The site on ribosomal RNA large subunit methyltransferase H, a bacterial enzyme, poses a mixed chemical problem. Leucine, valine and proline side chains offer nonpolar surface, but they lie among glutamates, arginines and tyrosines, so a binder has to cover hydrocarbon without stranding charges. All structures and effects here come from structure prediction, and no binding has been measured.

Target sequence: MKIRLLSVGKDKGPTAELAKEYAKRIGRFAQLELLELKASDLAREGELLLGQVRGELWAVDPRGVELSSGELAQKLSRTAALTLCIGGDEGLSPRVREEARFSWSLSRLTLPHRLARAVVLEQLYRAFEILRGGPYHK

Starting minibinder, 75 residues: GKKEEYVERFKKAIERYEDFSEFDEILARLLPFFKKVVKKLESKDNPSEEELEEIIEELEDFFALFEYILRRESQ

Co-folded model of the target and the binder:
């Protein structure tokens, strides 16, 4: 499986370190690319994000659909190539949301975008652990 | 003062988060950093409004993440 995680803005500090750790663990299950795009105006960010999409596009968006870890695992098991997009402080452009095949909500409460990256990676890792019957998910 | 009210609020939150930290890796890994920032805030005598706001914003970000984790763990 091939996964590309696109995020607007730079990630640093303990959340970035944790995200790197989950990304390393995911590498046992998938070819994972992490791409950080420079923050700019919303429309320009959308154009740049769409230019980096490979395969199925998901928007990470609080207005999307919440998934259980089991539901996420089932979706991943049916997908060969996936790009997930996390917007900056202003979220994702309408064009990115319209082009997305699926809009995924981590929480109805809005998480800061730099924290969302670590959460997405942890959730992907948990989903892969579910698929292999690993002990990480309770 | 305002600083002391925030410190008291976040110290109470830490007690709750410690109870759940053995069940969630993100919480276990990030709670020590949250505690360090709360101690940083507590140690500042008469912080400027800018200093207070920057630290509170960071703490509120961690708070939002930890509340998200606790909510998902109760499902």
């Amino acid at each position: 499986m091939k996964i590309r995680l696109l995020s607007v803005g730079k990630d640093k500090g303990p959340t970035a370190e944790l995200a790197k750790e989950y990304a390393k663990r995911i590498g046992r299950f998938a070819q994972l690319e992490l791409l950080e795009l420079k923050a700019s105006d919303l429309a320009r960010e959308g154009e740049l994000l769409l230019g980096q999409v490979r395969g199925e596009l998901w928007a990470v968006d609080p207005r999307g659909v919440e998934l259980s870890s089991g539901e996420l695992a089932q979706k991943l098991s049916r997908t060969a190539a996936l790009t997930l997009c996390i917007g900056g402080d202003e979220g994702l452009s309408p064009r990115v949301r319209e082009e997305a095949r699926f809009s995924w909500s981590l929480s109805r409460l809005t998480l800061p975008h730099r924290l969302a990256r670590a959460v997405v990676l942890e959730q992907l890792y948990r989903a892969f652990e579910i698929l292999r019957g690993g002990p990480y998910h309770k | 003062g305002k600083k002391e009210e925030y410190v008291e609020r976040f110290k109470k939150a830490i007690e709750r988060y410690e109870d759940f930290s053995e069940f969630d890796e993100i919480l276990a890994r990030l709670l020590p950093f949250f505690k360090k920032v709360v101690k940083k805030l507590e140690s500042k005598d008469n912080p400027s409004e800018e200093e207070l706001e920057e630290i509170i914003e960071e703490l509120e970000d961690f708070f939002a993440l930890f509340e998200y984790i606790l909510r998902r763990e109760s499902q």

The binder faces the target with helices 2 and 3. Each trial makes substitutions in the template, the best binder so far.

Trial 1 changes glutamate 5 to arginine, phenylalanine 33 to methionine and alanine 64 to leucine. I'd call the set a loser for predicted binding. Leu64 reaches target Pro112, Met33 adds target Glu17, and position 5 stays off the interface. Binder Glu25, however, loses its hydrogen bond to target Tyr22. No single cause can be assigned, and the template stands.

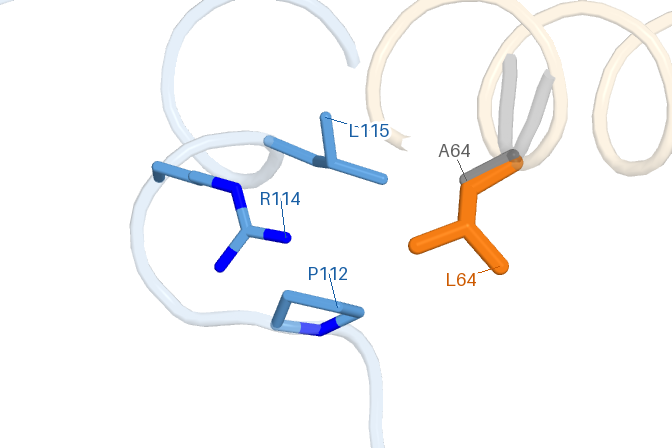
Alanine 64 to leucine near target Pro112, Arg114 and Leu115, with the old binder overlaid on the new pose (old side chain gray, new orange, target blue). Dashes in these pictures mark polar contacts in a single prediction; the description keeps to bonds found in a majority of the models.

Trial 2 changes leucine 30 to alanine and glutamate 73 to serine. Next to the template, this variant is predicted to bind better. Ala30 keeps target Leu18 but releases Pro14, which binder Phe34 and Val37 now touch. The smaller side chain may let helix 2 settle differently, though Ser73, with no lasting contact, could also contribute. Both are carried forward.

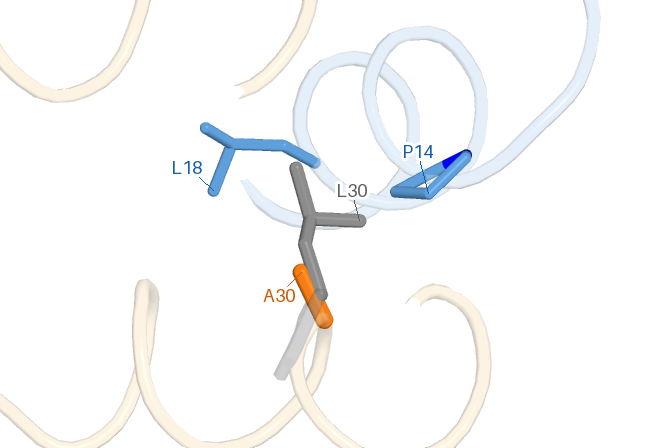
Leucine 30 to alanine beside target Pro14 and Leu18, old binder overlaid.

In trial 3, swap glutamate 58 to asparagine, aspartate 61 to leucine and isoleucine 69 to valine, and the modelled binder ends up stronger. Leu61 trades a salt bridge with target Arg114 for packing against Thr15, Pro112 and Arg114, plausibly a better use of this partly nonpolar patch. Asn58 still touches target Pro14, and Val69 has no steady partner. All three enter the template.

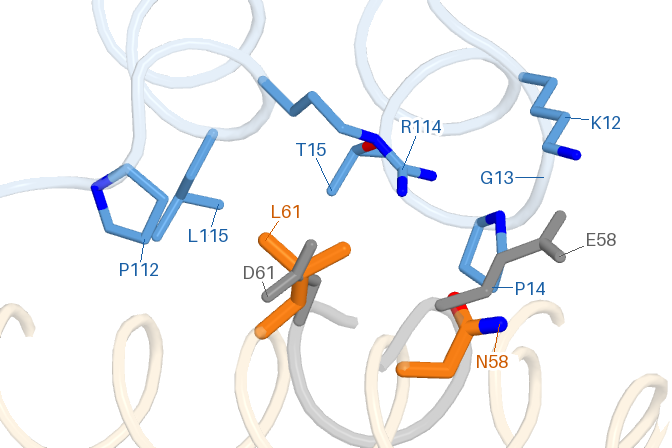
Aspartate 61 to leucine and glutamate 58 to asparagine, near target Pro14, Thr15, Pro112 and Arg114.

Trial 4 changes leucine 65 to isoleucine, glutamate 67 to asparagine and arginine 71 to isoleucine. Status: predicted affinity greatly diminished. Ile65 retains target Leu115 and Ile71 retains target Leu109, which Asn67 now only grazes. These modest changes hardly explain the drop, although isoleucine and asparagine both favor helices less than the residues they replace. The set is discarded.

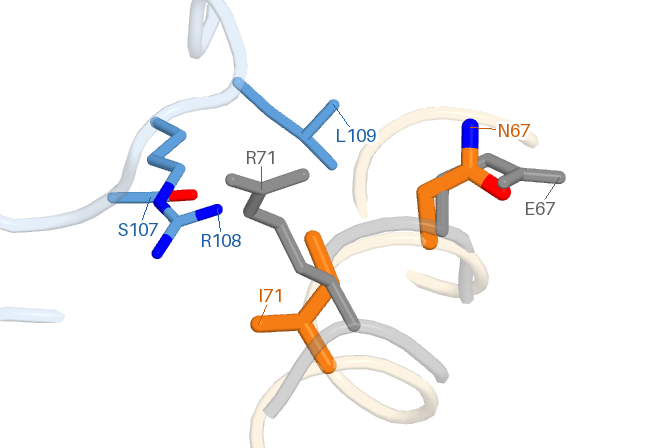
Arginine 71 to isoleucine and glutamate 67 to asparagine, by target Ser107, Arg108 and Leu109.

Trial 5 changes arginine 29 to lysine, proline 32 to asparagine and arginine 72 to lysine. I'd call this a heavy loser in the prediction, and it is dropped. The pose shifts, breaking the salt bridges from position 29 to target Glu21 and from position 72 to target Glu122. Lys72 instead meets target Gln123 and the Leu67 backbone. Position 32 has no steady contact, but removing proline might reshape helix 2.

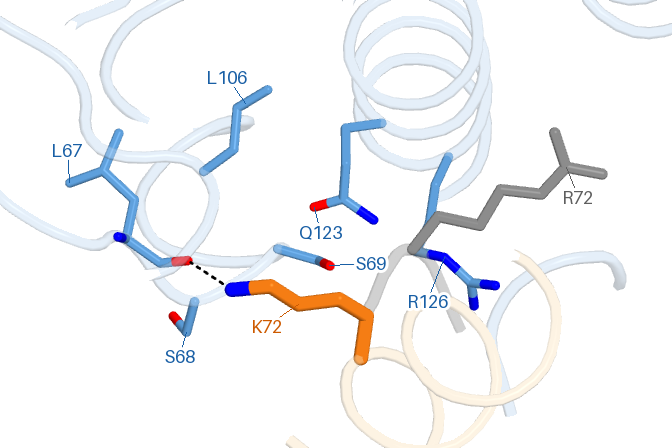
Arginine 72 to lysine near target Leu67, Gln123 and Arg126, old binder overlaid.

Trial 6 changes alanine 30 to arginine and phenylalanine 33 to leucine. Against the template, computed binding is far worse. Arg30 forms salt bridges with target Glu17 and Glu21, but Leu33 gives up the ring's packing on target Pro14 and Leu18, and the binder moves. The new ion pairs apparently cannot compensate, and neither substitution is kept.

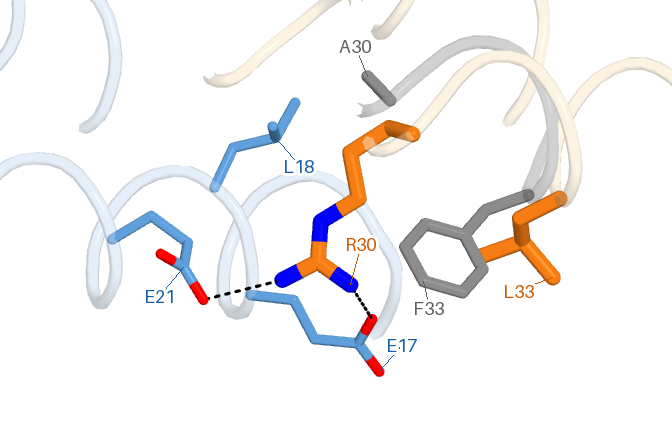
Alanine 30 to arginine and phenylalanine 33 to leucine, facing target Glu17, Leu18 and Glu21, old binder overlaid.

In trial 7, swap serine 21 to alanine and the predicted binding comes out stronger. Neither residue has a steady target contact at this helix 1 position, so the interface offers no explanation. Alanine may stabilize the binder's own helix. It joins the template.

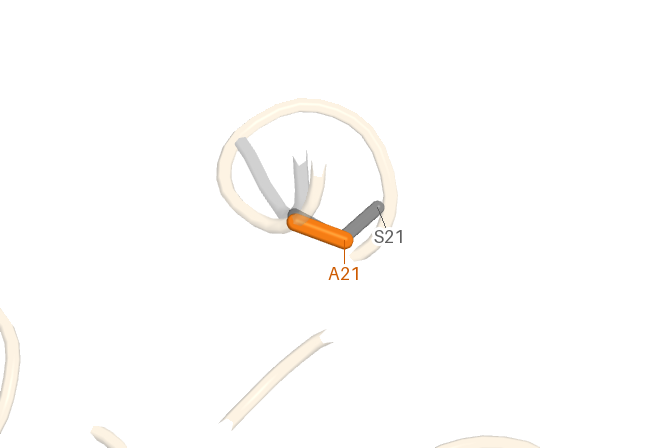
Serine 21 to alanine, with no target residue close enough to draw.

Trial 8 changes alanine 30 to leucine and leucine 61 to threonine. Status: modelled affinity sharply reduced. Leu30 regains target Pro14, while Thr61 keeps target Pro112 and adds Leu115 but loses Thr15 and Arg114. Crowding at 30 or thinner coverage at 61 could be responsible. The template is unchanged.

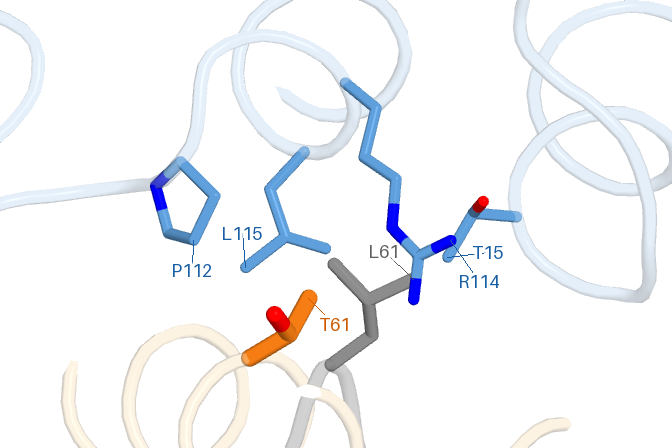
Leucine 61 to threonine among target Thr15, Pro112, Arg114 and Leu115.

Trial 9 changes isoleucine 26 to methionine, arginine 29 to lysine and arginine 71 to isoleucine. I'd call it a predicted winner. The flexible Met26 adds target Tyr22 and Ala118 to existing contacts with Leu18, Val119 and Glu122. Lys29 lies against target Glu21 without the former salt bridge, and Ile71 touches target Arg108 as well as Leu109. Binder Glu25 gains hydrogen bonds to target Tyr22 and Tyr136 and a salt bridge to Arg25. The three substitutions share the credit and are adopted.

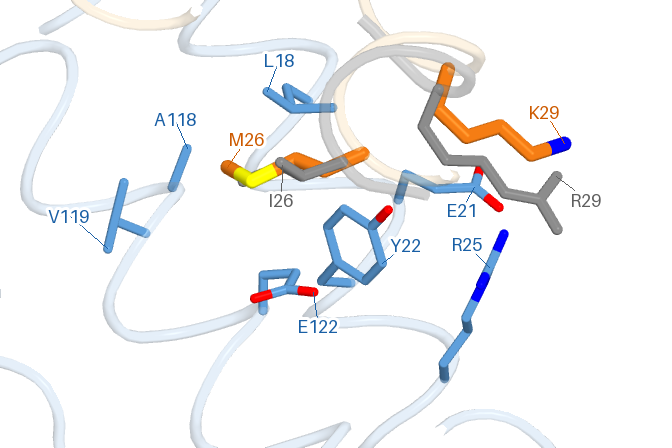
Isoleucine 26 to methionine and arginine 29 to lysine, against target Leu18, Glu21, Tyr22, Ala118 and Val119.

Trial 10 changes tyrosine 68 to histidine. Compared with the template, the variant is expected to bind far worse. Tyr68 lies against target Ser107, Leu111 and Val119 and hydrogen-bonds to Gln123, whereas His68 retains only Val119. The smaller, more polar ring probably cannot span this pocket, so tyrosine stays.

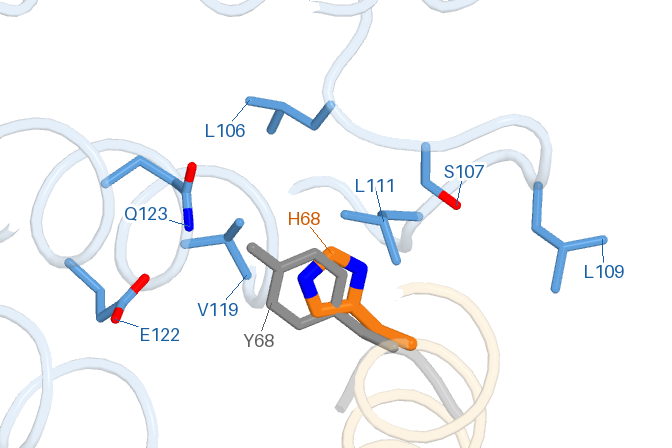
Tyrosine 68 to histidine among target Ser107, Leu111, Val119 and Gln123.

In trial 11, swap methionine 26 to isoleucine and arginine 72 to lysine, and predicted binding ends up about level with the template. Ile26 loses target Tyr22 and Ala118, Lys72 lacks the salt bridge to target Glu122, and binder Glu25 loses its polar contacts. These interactions seem dispensable here, which cautions against crediting methionine alone for trial 9. The template remains.

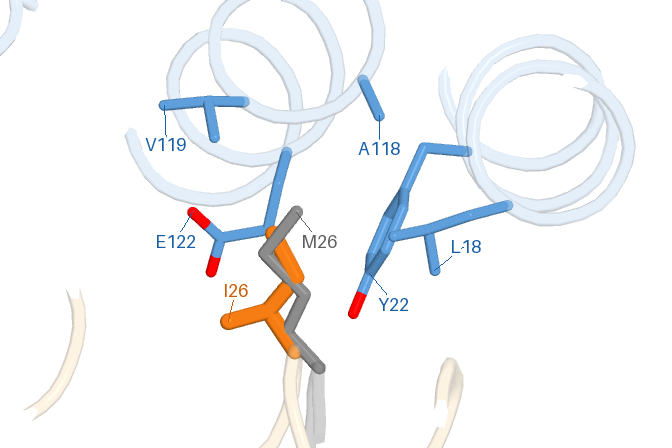
Methionine 26 to isoleucine near target Leu18, Tyr22, Ala118 and Val119.

Trial 12 changes only arginine 72 to lysine. Status: computed affinity essentially retained. Like arginine, lysine pairs with target Glu122 while sitting near the positive Arg126. Either cation appears to serve, and the template keeps arginine.

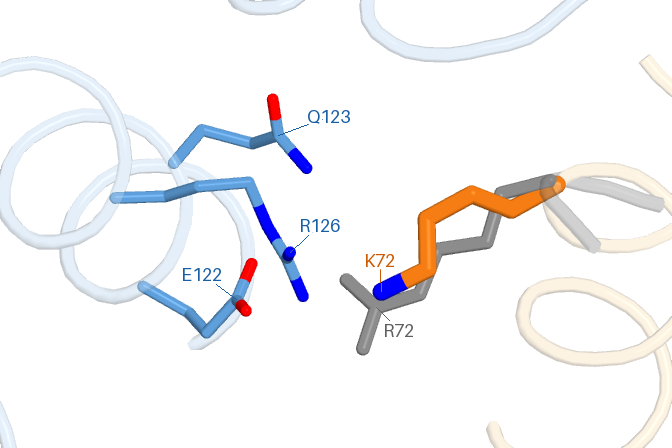
Arginine 72 to lysine beside target Glu122, Gln123 and Arg126.

Trial 13 changes phenylalanine 23 to methionine, glutamate 25 to tyrosine and lysine 29 to arginine. I'd call this combination a loser for modelled binding. Tyr25 still touches target Tyr136 but forfeits the hydrogen bonds and the salt bridge to target Arg25. Arg29 recovers its pairing with target Glu21, yet also presses against Arg25, which may be costly without the acid nearby. Position 23 is off the interface. Nothing is carried forward.

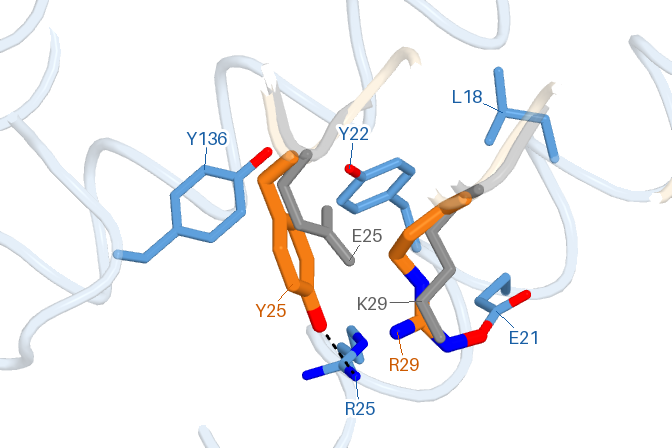
Lysine 29 to arginine and glutamate 25 to tyrosine, by target Glu21, Tyr22, Arg25 and Tyr136.

Trial 14 changes leucine 65 to phenylalanine and arginine 72 to lysine. Next to the template, predicted binding is much worse, and the pair is rejected. Phe65 leaves target Leu115 for Leu18, Tyr22, Ala118, Val119 and Glu122, the surface binder Met26 covers in the template. The pose shifts, and Lys72 turns from target Glu122 toward Gln123 and the Leu67 backbone.

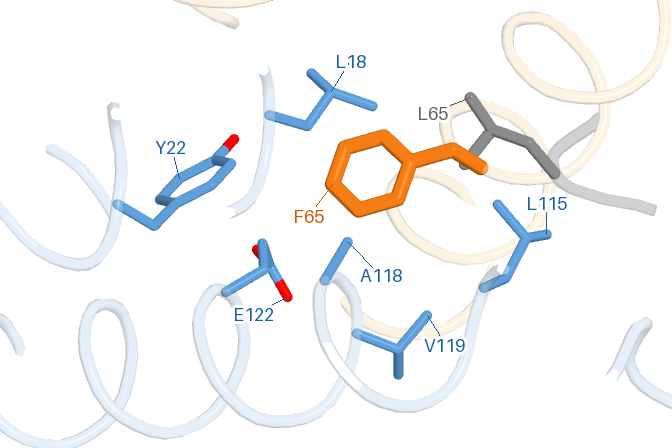
Leucine 65 to phenylalanine among target Leu18, Tyr22, Leu115 and Val119.

In trial 15, swap leucine 65 to phenylalanine alone and the modelled binder ends up far weaker. The ring takes the same site, the pose moves again, and binder Glu25 loses both target tyrosines. Phenylalanine is thus enough to cause the loss, probably by competing for Met26's space. Leucine stays.

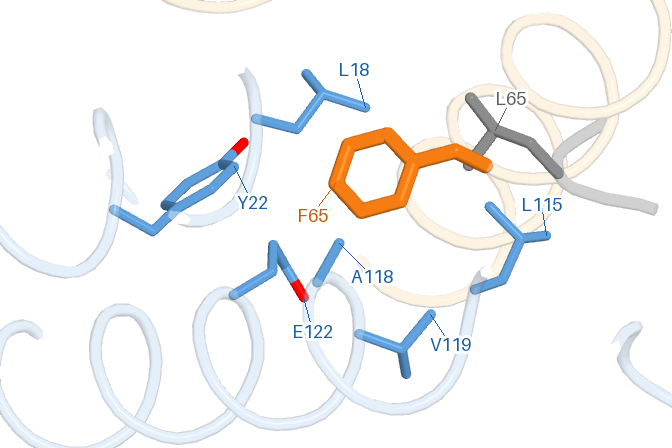
Leucine 65 to phenylalanine near target Leu115, Ala118, Val119 and Glu122.

Trial 16 changes phenylalanine 62 to valine, leucine 65 to phenylalanine and arginine 72 to lysine. Status: expected affinity far below the template's. Val62 picks up target Pro14 and Phe65 now touches target Leu115 too, but the pose is still displaced and Lys72 is again away from target Glu122. Shrinking a nearby side chain does not rescue the ring, and the set is dropped.

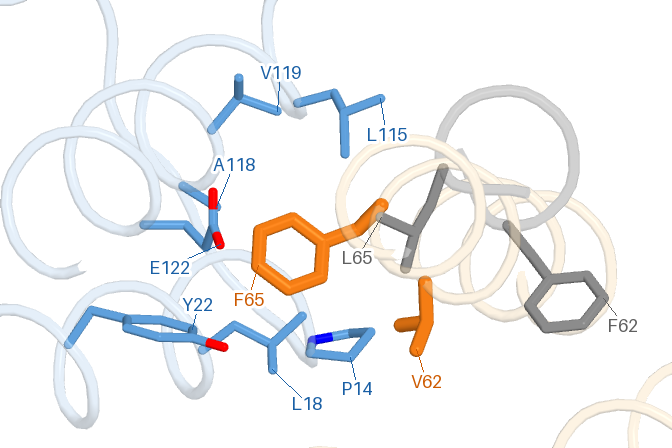
Leucine 65 to phenylalanine and phenylalanine 62 to valine, near target Pro14, Leu18 and Leu115.

Trial 17 changes phenylalanine 34 to leucine. I'd call it a major loser for predicted binding. Leu34 no longer reaches target Pro14, and farther along helix 2, binder Glu25 and Met26 lose target Tyr22. The aromatic ring may both cover the proline and help position the helix, and it is retained.

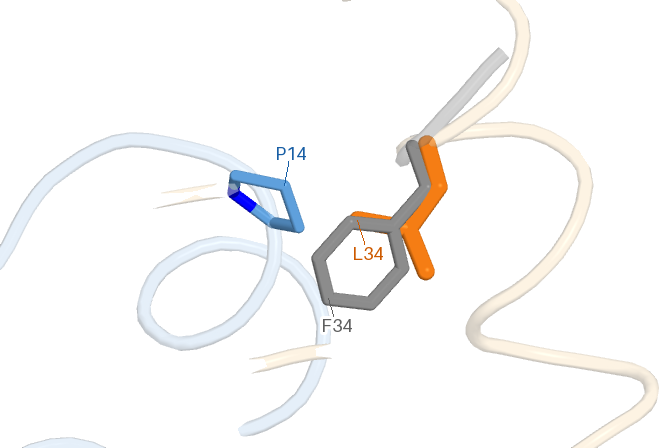
Phenylalanine 34 to leucine beside target Pro14.

The best design overall is the trial 9 template, which combines the substitutions of trials 2, 3, 7 and 9. It is predicted to bind far better than the start, with a confidently modelled interface.

Final sequence: GKKEEYVERFKKAIERYEDFAEFDEMLAKALPFFKKVVKKLESKDNPSEEELEEIIENLELFFALFEYVLIRSSQ

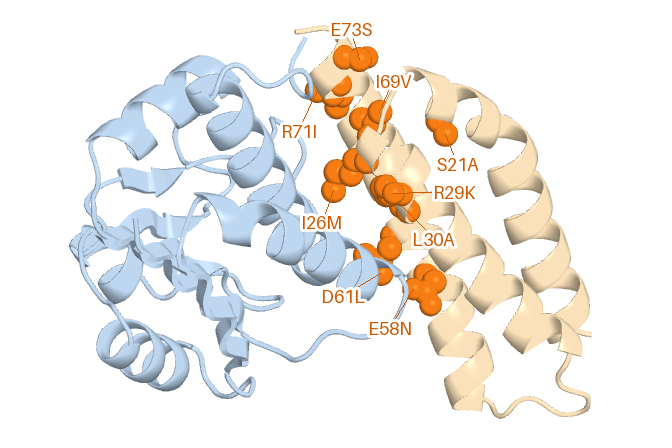
The final complex, with the target pale blue, the binder pale orange and side chains that differ from the start as orange spheres.

For this target, the predictions favor nonpolar side chains of well-matched size. The firmest cases, each tested alone, are binder Tyr68 against target Leu111, Val119 and Gln123, Phe34 on target Pro14, and Leu65 on target Leu115. Grouped substitutions also point to phenylalanine at 33, a small residue at 30, and leucine at 61 over target Pro112. Position 26 takes methionine or isoleucine against target Leu18 and Val119. At the rim, the models lean toward glutamate at 25, facing target Arg25, and accept either arginine or lysine at 72, facing target Glu122. Away from the interface, they prefer alanine to serine at 21. They disfavor shrinking the rings at 34 and 68, forcing a ring into 65, and giving up nonpolar packing on helix 2 in exchange for salt bridges.